The target is 3-oxoacyl-ACP reductase from Halieaceae.

Target sequence: MYEDLKDKVAVITGAGSGIGRATAQLLSSEGCKLVLNDLSTGNAEATRMSLASPDGAVILSADIGDPDTAGQLTKLATDNFGALHIWVNNAALSLFGPLVDCSDKDWDAVFKVTLNGAFYGVRSAIAAMRQNEGPQRGAIVNIASGAALGGEEGLGSYGAAKAALVNLTHTVAVENARDGIRCNVILPGPIATPPMLAAAAQSPGGVEGWAAQTVPGRLGEPEEIANAICFLVSQQASYINGTMLRVDGGVSARTNSPRFD

Starting minibinder sequence: SLKVKKEDILSLLVSPGLVEVTLPKEILEKGKAKVKVRLKGEPEELKVTLYQSRSGRLFIINSGIKEDDEVELEITIE

The predicted pose of the binder on its target:
Amino acid sequence: MYEDLKDKVAVITGAGSGIGRATAQLLSSEGCKLVLNDLSTGNAEATRMSLASPDGAVILSADIGDPDTAGQLTKLATDNFGALHIWVNNAALSLFGPLVDCSDKDWDAVFKVTLNGAFYGVRSAIAAMRQNEGPQRGAIVNIASGAALGGEEGLGSYGAAKAALVNLTHTVAVENARDGIRCNVILPGPIATPPMLAAAAQSPGGVEGWAAQTVPGRLGEPEEIANAICFLVSQQASYINGTMLRVDGGVSARTNSPRFD
Amino acid sequence: SLKVKKEDILSLLVSPGLVEVTLPKEILEKGKAKVKVRLKGEPEELKVTLYQSRSGRLFIINSGIKEDDEVELEITIE
């Protein structure tokens, strides 16, 4: 429970499912007002209806890769709720395949959503957050991936975009700290989200076999990432800025040595 | 085994490739879910992969499911 979050205004991209939905649900339960972005109007509306306070949320169904979308999200926040305090860059696109087979079109599509969309978000959020009363003017959380720091076969364009997002986080954090704006990045591990589960079902051992390969022997829940996001945007994280937070059940702490079992 | 009643389903969302069902935590704590799934208007059950999350979500996975499909479910906890 974070009392300082009451009446804070948050934008969440990719809020229609998975981590974005869980984040919206948690922040609403903490008393936040929300602007929900997703490509799917139906999914965004389902998220809004699941909130502790559905009337405290508004929706924009638009592509975050379009340069105008972030400004529209910011305007919705200020027009409906009077401010913007929190921005969660969660929307992403991954297209699976070896890099040698990755078309220029697919490469550009992944970068447009996964990196450029986050950049548009941070730029718009900073401009609005600077208008807030200090000392804590705003907090930004970027959702990257373990693929940002290690090569994953078939996820080369996605991993490249997420690695750039990690570095973007560092720059935003350093440039805006004196304005009371913090920016951090989370690196999730294997999380039980619709796209992850659909992909895991195609693997030889199915979802259960794929989950068994994780360190704890299970997938993370979207709520477990949402908890980290909620902490990072709260005043309890006031001296946490520019950090990479791994939320992966220990996947990145283990070596790649062959296992004896 | 326990047959899950319609009124116990907290939410049901159909997406491309899967159905997400939310059940009360106390029902899921009783065991592992089994499901029978049929698309409305189709006589045959779908062959599905099932994932049961700790947070009370049940994911029913089949690549033939479309966002606008209506599904008929029987859920049993064993």

All structures and binding outcomes described here are computed predictions, not measurements.

What does the binder loop replacement R54Y do in the first round? The design ranks about the same. Neither version can be placed reliably on the target, so there are no contacts to compare. The starting design remains the template, the best design so far, on which each round builds.

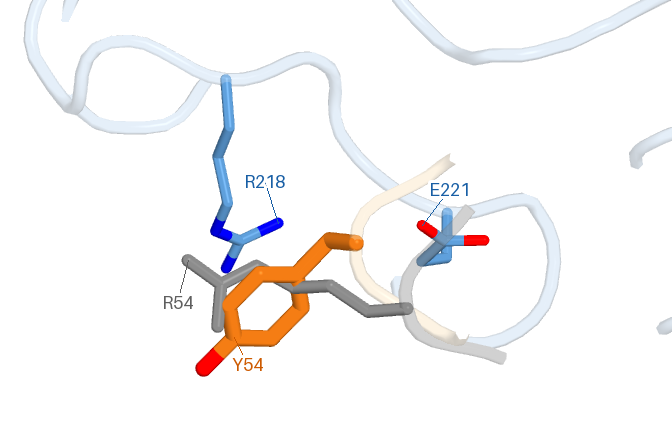
R54Y near target R218 and E221, with the old side chain gray, the new one orange and target residues blue. Each close-up shows one of several predicted models, with close polar atoms joined by dashes; the discussion ignores those that don't recur across predictions.

How does S15F/S55Y/I61L fare? It ranks far better and becomes the template. A defined binding position emerges: binder F15 lies against target S17 and P194, binder Y55 against target E221 and E223, and binder L61 against target L197 and A201. Covering the nonpolar helix face from P194 to A201 plausibly helps, though no single replacement can take the credit.

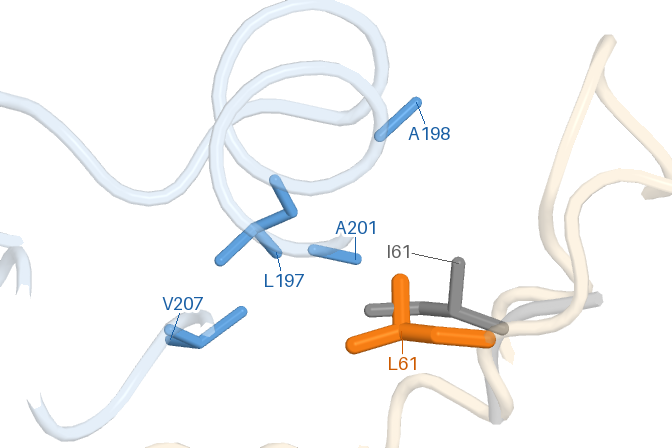
I61L near target L197, A198, A201 and V207.

What follows from F15M/L18F/T22W? The modelled interaction gets much weaker, and the placement becomes uncertain. In the template, binder F15 and L18 both touch target P194, while binder T22 just grazes target R21. Removing one ring and adding bulky ones nearby may spoil that fit.

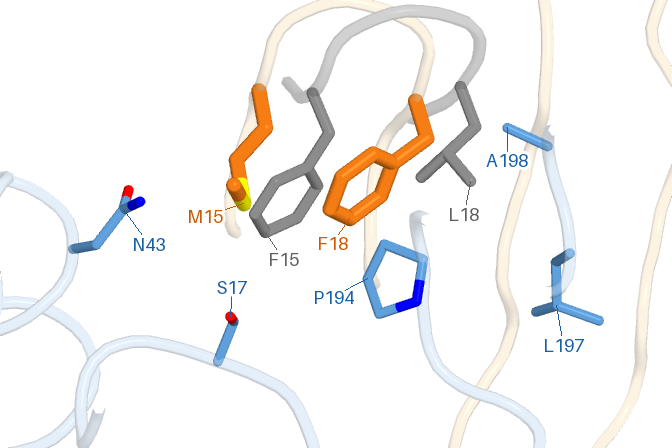
F15M and L18F near target S17, P194 and A198.

Where does S11Q/L13W/L61V land? It ranks far worse, with no dependable binding position. Binder S11 had a hydrogen bond to target R21, and binder L13 rested on target A46. Tryptophan may be too large there, or valine too short to reach target L197 and A201.

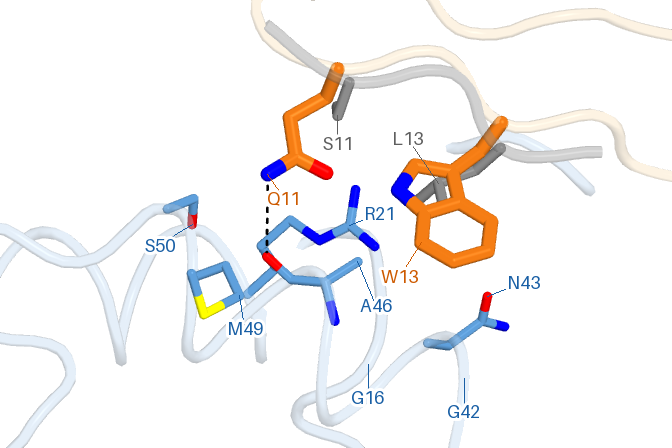
L13W and S11Q near target R21, N43 and A46.

And S11E/R54H/Y55K? The modelled interaction gets much weaker. Binder E11 turns the hydrogen bond with target R21 into a salt bridge, and binder H54 relieves a like-charge pairing with target R218. However, binder K55 lacks tyrosine's contact with target E223, binder L13 leaves target A46 for R21, and binder Y51 loses target A192 and E221. Attractive charge pairings need not improve the whole interface.

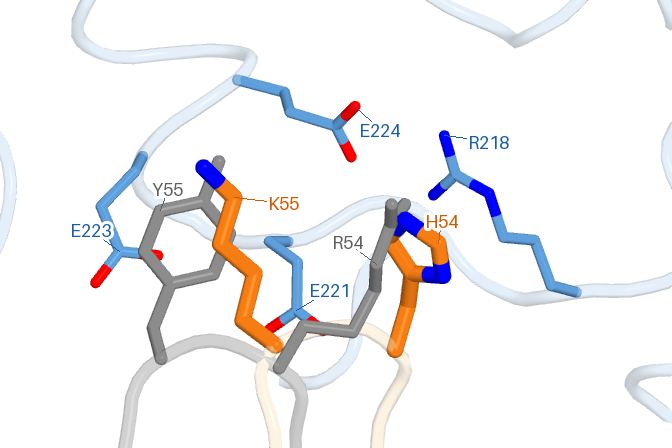
R54H and Y55K near target R218, E221, E223 and E224.

What if those loop replacements come as F15L/R54H/Y55K? This also ranks far worse, now without a reliable placement. Leucine is nonpolar but lacks the broad ring that covered target S17 and P194, which may contribute.

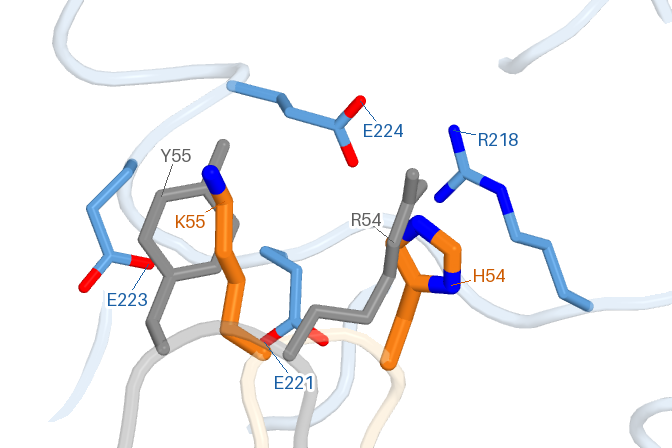
R54H and Y55K beside target R218, E221 and E223.

How does L13W/Y55D/F59V compare with the template? It ranks far worse, and no clear binding position remains. Binder F59 lay across target P194 and L197, where valine offers less surface. Aspartate brings negative charge toward target E221 and E223, and tryptophan adds bulk at target A46. Any of these could be responsible.

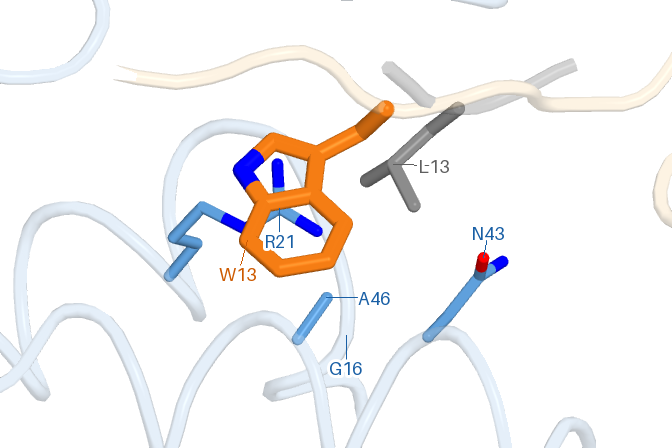
L13W near target G16, R21, N43 and A46.

What comes of S11E/F15T/S53R? The modelled interaction gets much weaker, leaving the placement unresolved. Binder E11 was compatible with a defined position earlier, so suspicion falls on losing the ring over target P194, or on putting a long arginine where binder S53 only brushed target E221.

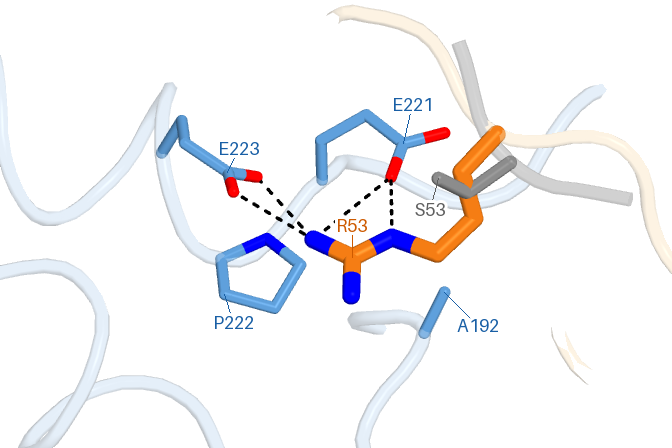
S53R near target A192, E221, P222 and E223.

Does F15L/R57K/L61V change the ranking? Yes, it ranks far worse and cannot be placed reliably. Binder R57 formed salt bridges with target E221 and E223, and lysine keeps its charge but not its shape. The other replacements shrink side chains facing target P194, L197 and A201, so size may matter as much as chemical class.

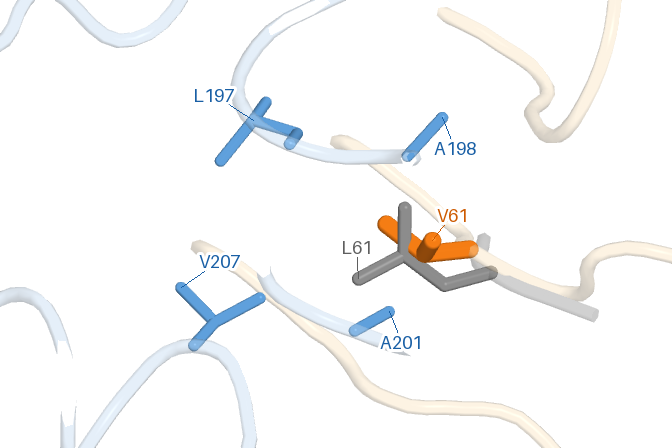
L61V near target L197, A198, A201 and V207.

What about L18M/T22I/Y51F? It ranks far worse. Binder M18 adds contact with target L197, while binder I22 stays peripheral. Without its hydroxyl, binder F51 cannot hydrogen-bond to target E221, and it also loses target V207 and L219, while binder L61 slips off target A201. The reduced nonpolar contact may be the cost, though this round isolates no replacement.

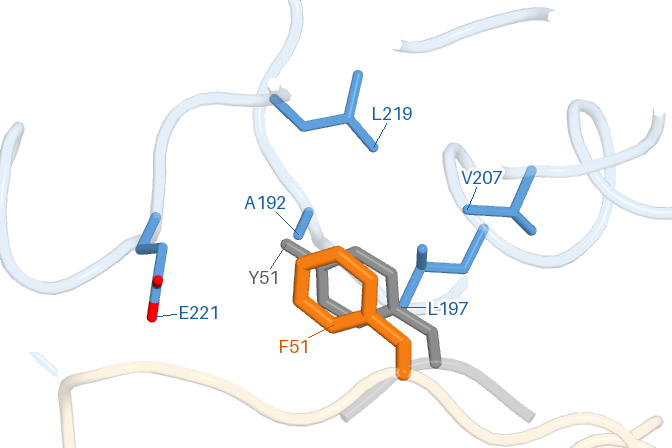
Y51F near target A192, L197, V207, L219 and E221.

How does the template respond to S11K/F15Y/Y55S? The modelled interaction gets much weaker, with no trustworthy placement. Lysine puts a positive charge where binder S11 hydrogen-bonded to target R21, making repulsion one possible cause.

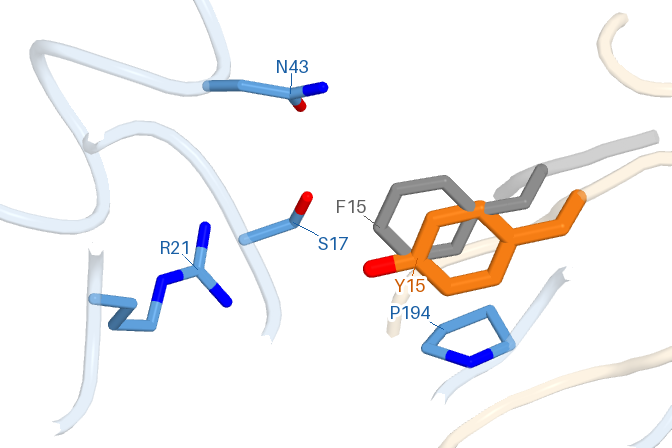
F15Y near target S17, R21, N43 and P194.

What happens with F15Y/Y55S/L61I? It ranks worse, though by less than in the previous round. Binder Y15 keeps the ring's contacts and adds a hydrogen bond to target R21, binder S55 hydrogen-bonds to target E221, and binder I61 still meets target L197 and A201. Elsewhere, binder L18 loses target A198, and binder Y51 its hydrogen bond to target E221. That a defined position survives adds to the suspicion of binder K11.

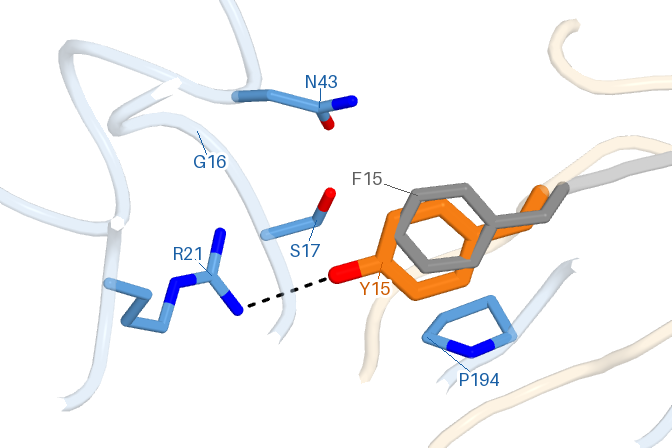
F15Y beside target G16, S17, R21 and P194.

What does Y55S do alone? The ranking hardly moves, and the template keeps Y55. Serine gives up target E223 but hydrogen-bonds to target E221. Binder Y51 loses target A192 and its bond to E221, and binder F59 loses target P194. Neither those contacts nor the ring at binder position 55 appears essential here, a warning against blaming a poor result on any one lost contact.

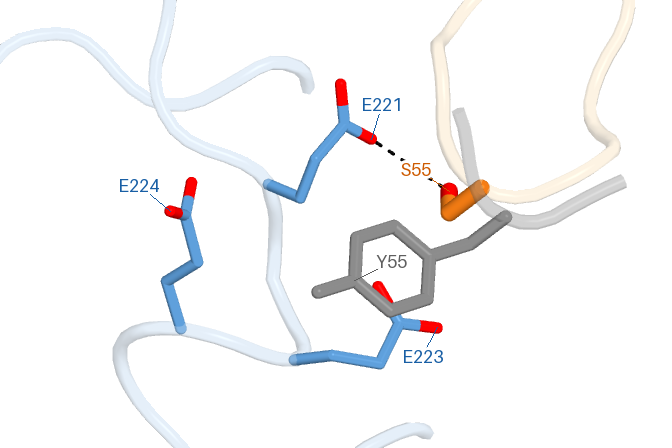
Y55S near target E221, E223 and E224.

Where does R54Q/Y55I/L61I rank? Far worse than the template. Binder Q54 removes the positive charge beside target R218, and both isoleucines retain their predecessors' partners. Binder L13 loses target A46 and binder Y51 its bond to target E221, but the contacts do not readily explain so large a drop.

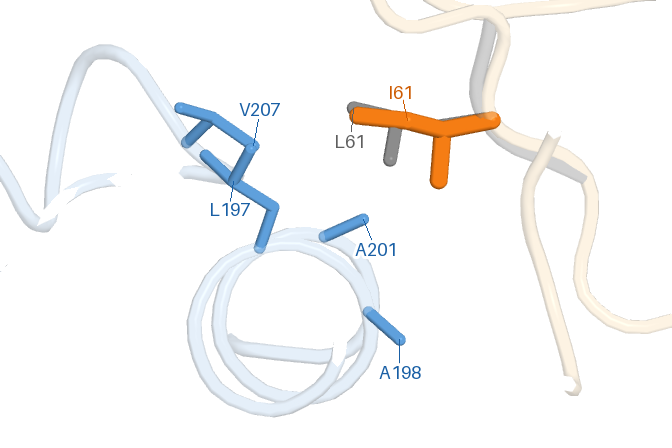
L61I near target L197, A198, A201 and V207.

What is the effect of R54I/Y55F/L61N? The modelled interaction gets much weaker, and the binder has no settled position. Polar asparagine is probably a poor partner for target L197 and A201, while the binder loop becomes greasier beside charged target R218, E221 and E223.

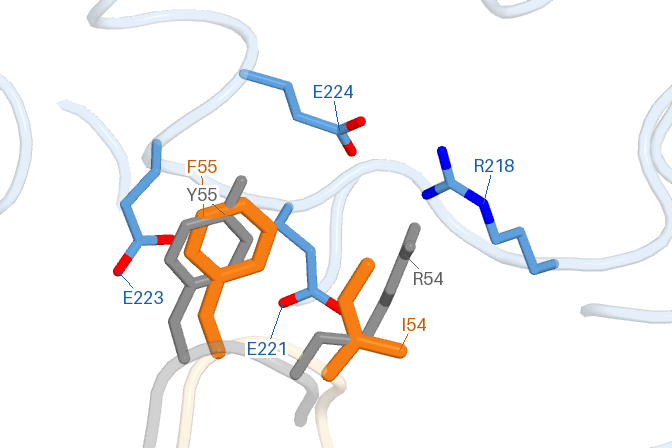
Y55F and R54I near target R218, E221, E223 and E224.

How does R57Y fare alone? It ranks better and becomes the template. Arginine's salt bridges with target E221 and E223 give way to a tyrosine that leans on target R21 and hydrogen-bonds to both R21 and Q25. Binder S11 loses its own bond to R21. A ring with a polar tip suits arginine's long stem and charged end, and that pairing apparently outweighs the losses.

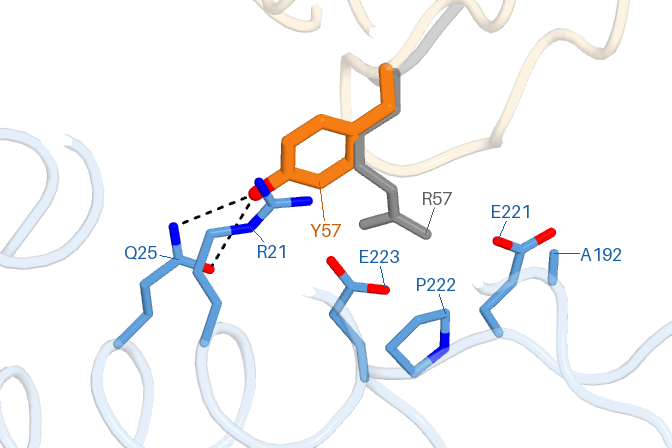
R57Y near target R21, Q25, E221 and E223.

What does S11Q/L18V/F59Y bring? The modelled interaction gets stronger, and all three replacements enter the template. Where serine had no steady partner, binder Q11 reaches target A46 and hydrogen-bonds to its backbone. Binder V18 still touches target P194 and A198, and binder Y59 still covers target P194 and L197. Glutamine's reach is a plausible explanation, but its effect is not isolated.

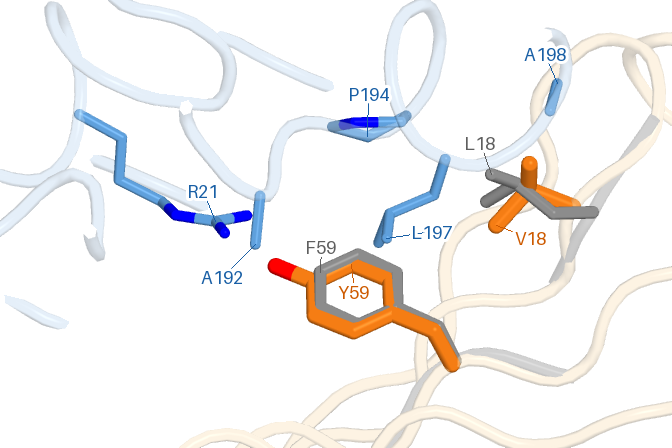
F59Y and L18V near target P194, L197 and A198.

And what of Y57H? It ranks worse, so the template keeps Y57. Histidine hydrogen-bonds to target E223 instead of R21 and Q25, and binder Y51 loses its bond to target E221 as binder R54 gains a backbone one. The shorter side chain probably cannot engage the helix carrying R21 as tyrosine does.

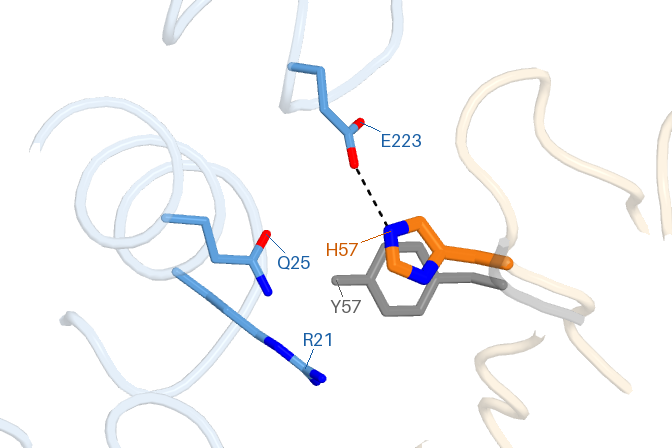
Y57H near target R21, Q25 and E223.

The best design overall carries S11Q/S15F/L18V/S55Y/R57Y/F59Y/I61L. It ranks far better than the start and has a confidently predicted interface.

Final sequence: SLKVKKEDILQLLVFPGVVEVTLPKEILEKGKAKVKVRLKGEPEELKVTLYQSRYGYLYILNSGIKEDDEVELEITIE

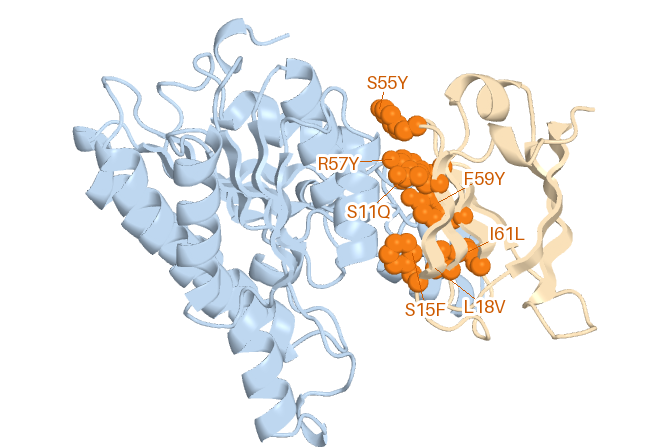
The final complex, with the target pale blue, the binder pale orange and side chains that differ from the start as orange spheres.

The predictions favor a binder whose strands cover the target's nonpolar surface around P194, L197, A198, A201 and V207. That means aromatic rings at binder positions 15, 51 and 59, leucine at 61 and a modest aliphatic side chain at 18. Around this patch, the best design uses binder Y57 to engage target R21 and Q25, binder E20 to form a salt bridge with R21, and binder Q11 and L13 to meet target A46. Tyrosine at 57 has the most direct support, outranking both arginine and histidine in single replacements. At the target's acidic edge, binder R54 pairs with E221 and E224, and binder position 55 accepts tyrosine or serine.

The predictions disfavor designs with smaller side chains at binder positions 15 or 59, branching near the backbone or polarity at 61, tryptophan at 13, lysine at 11 or a charge at 55. These cautions all come from combined replacements, so each remains an inference.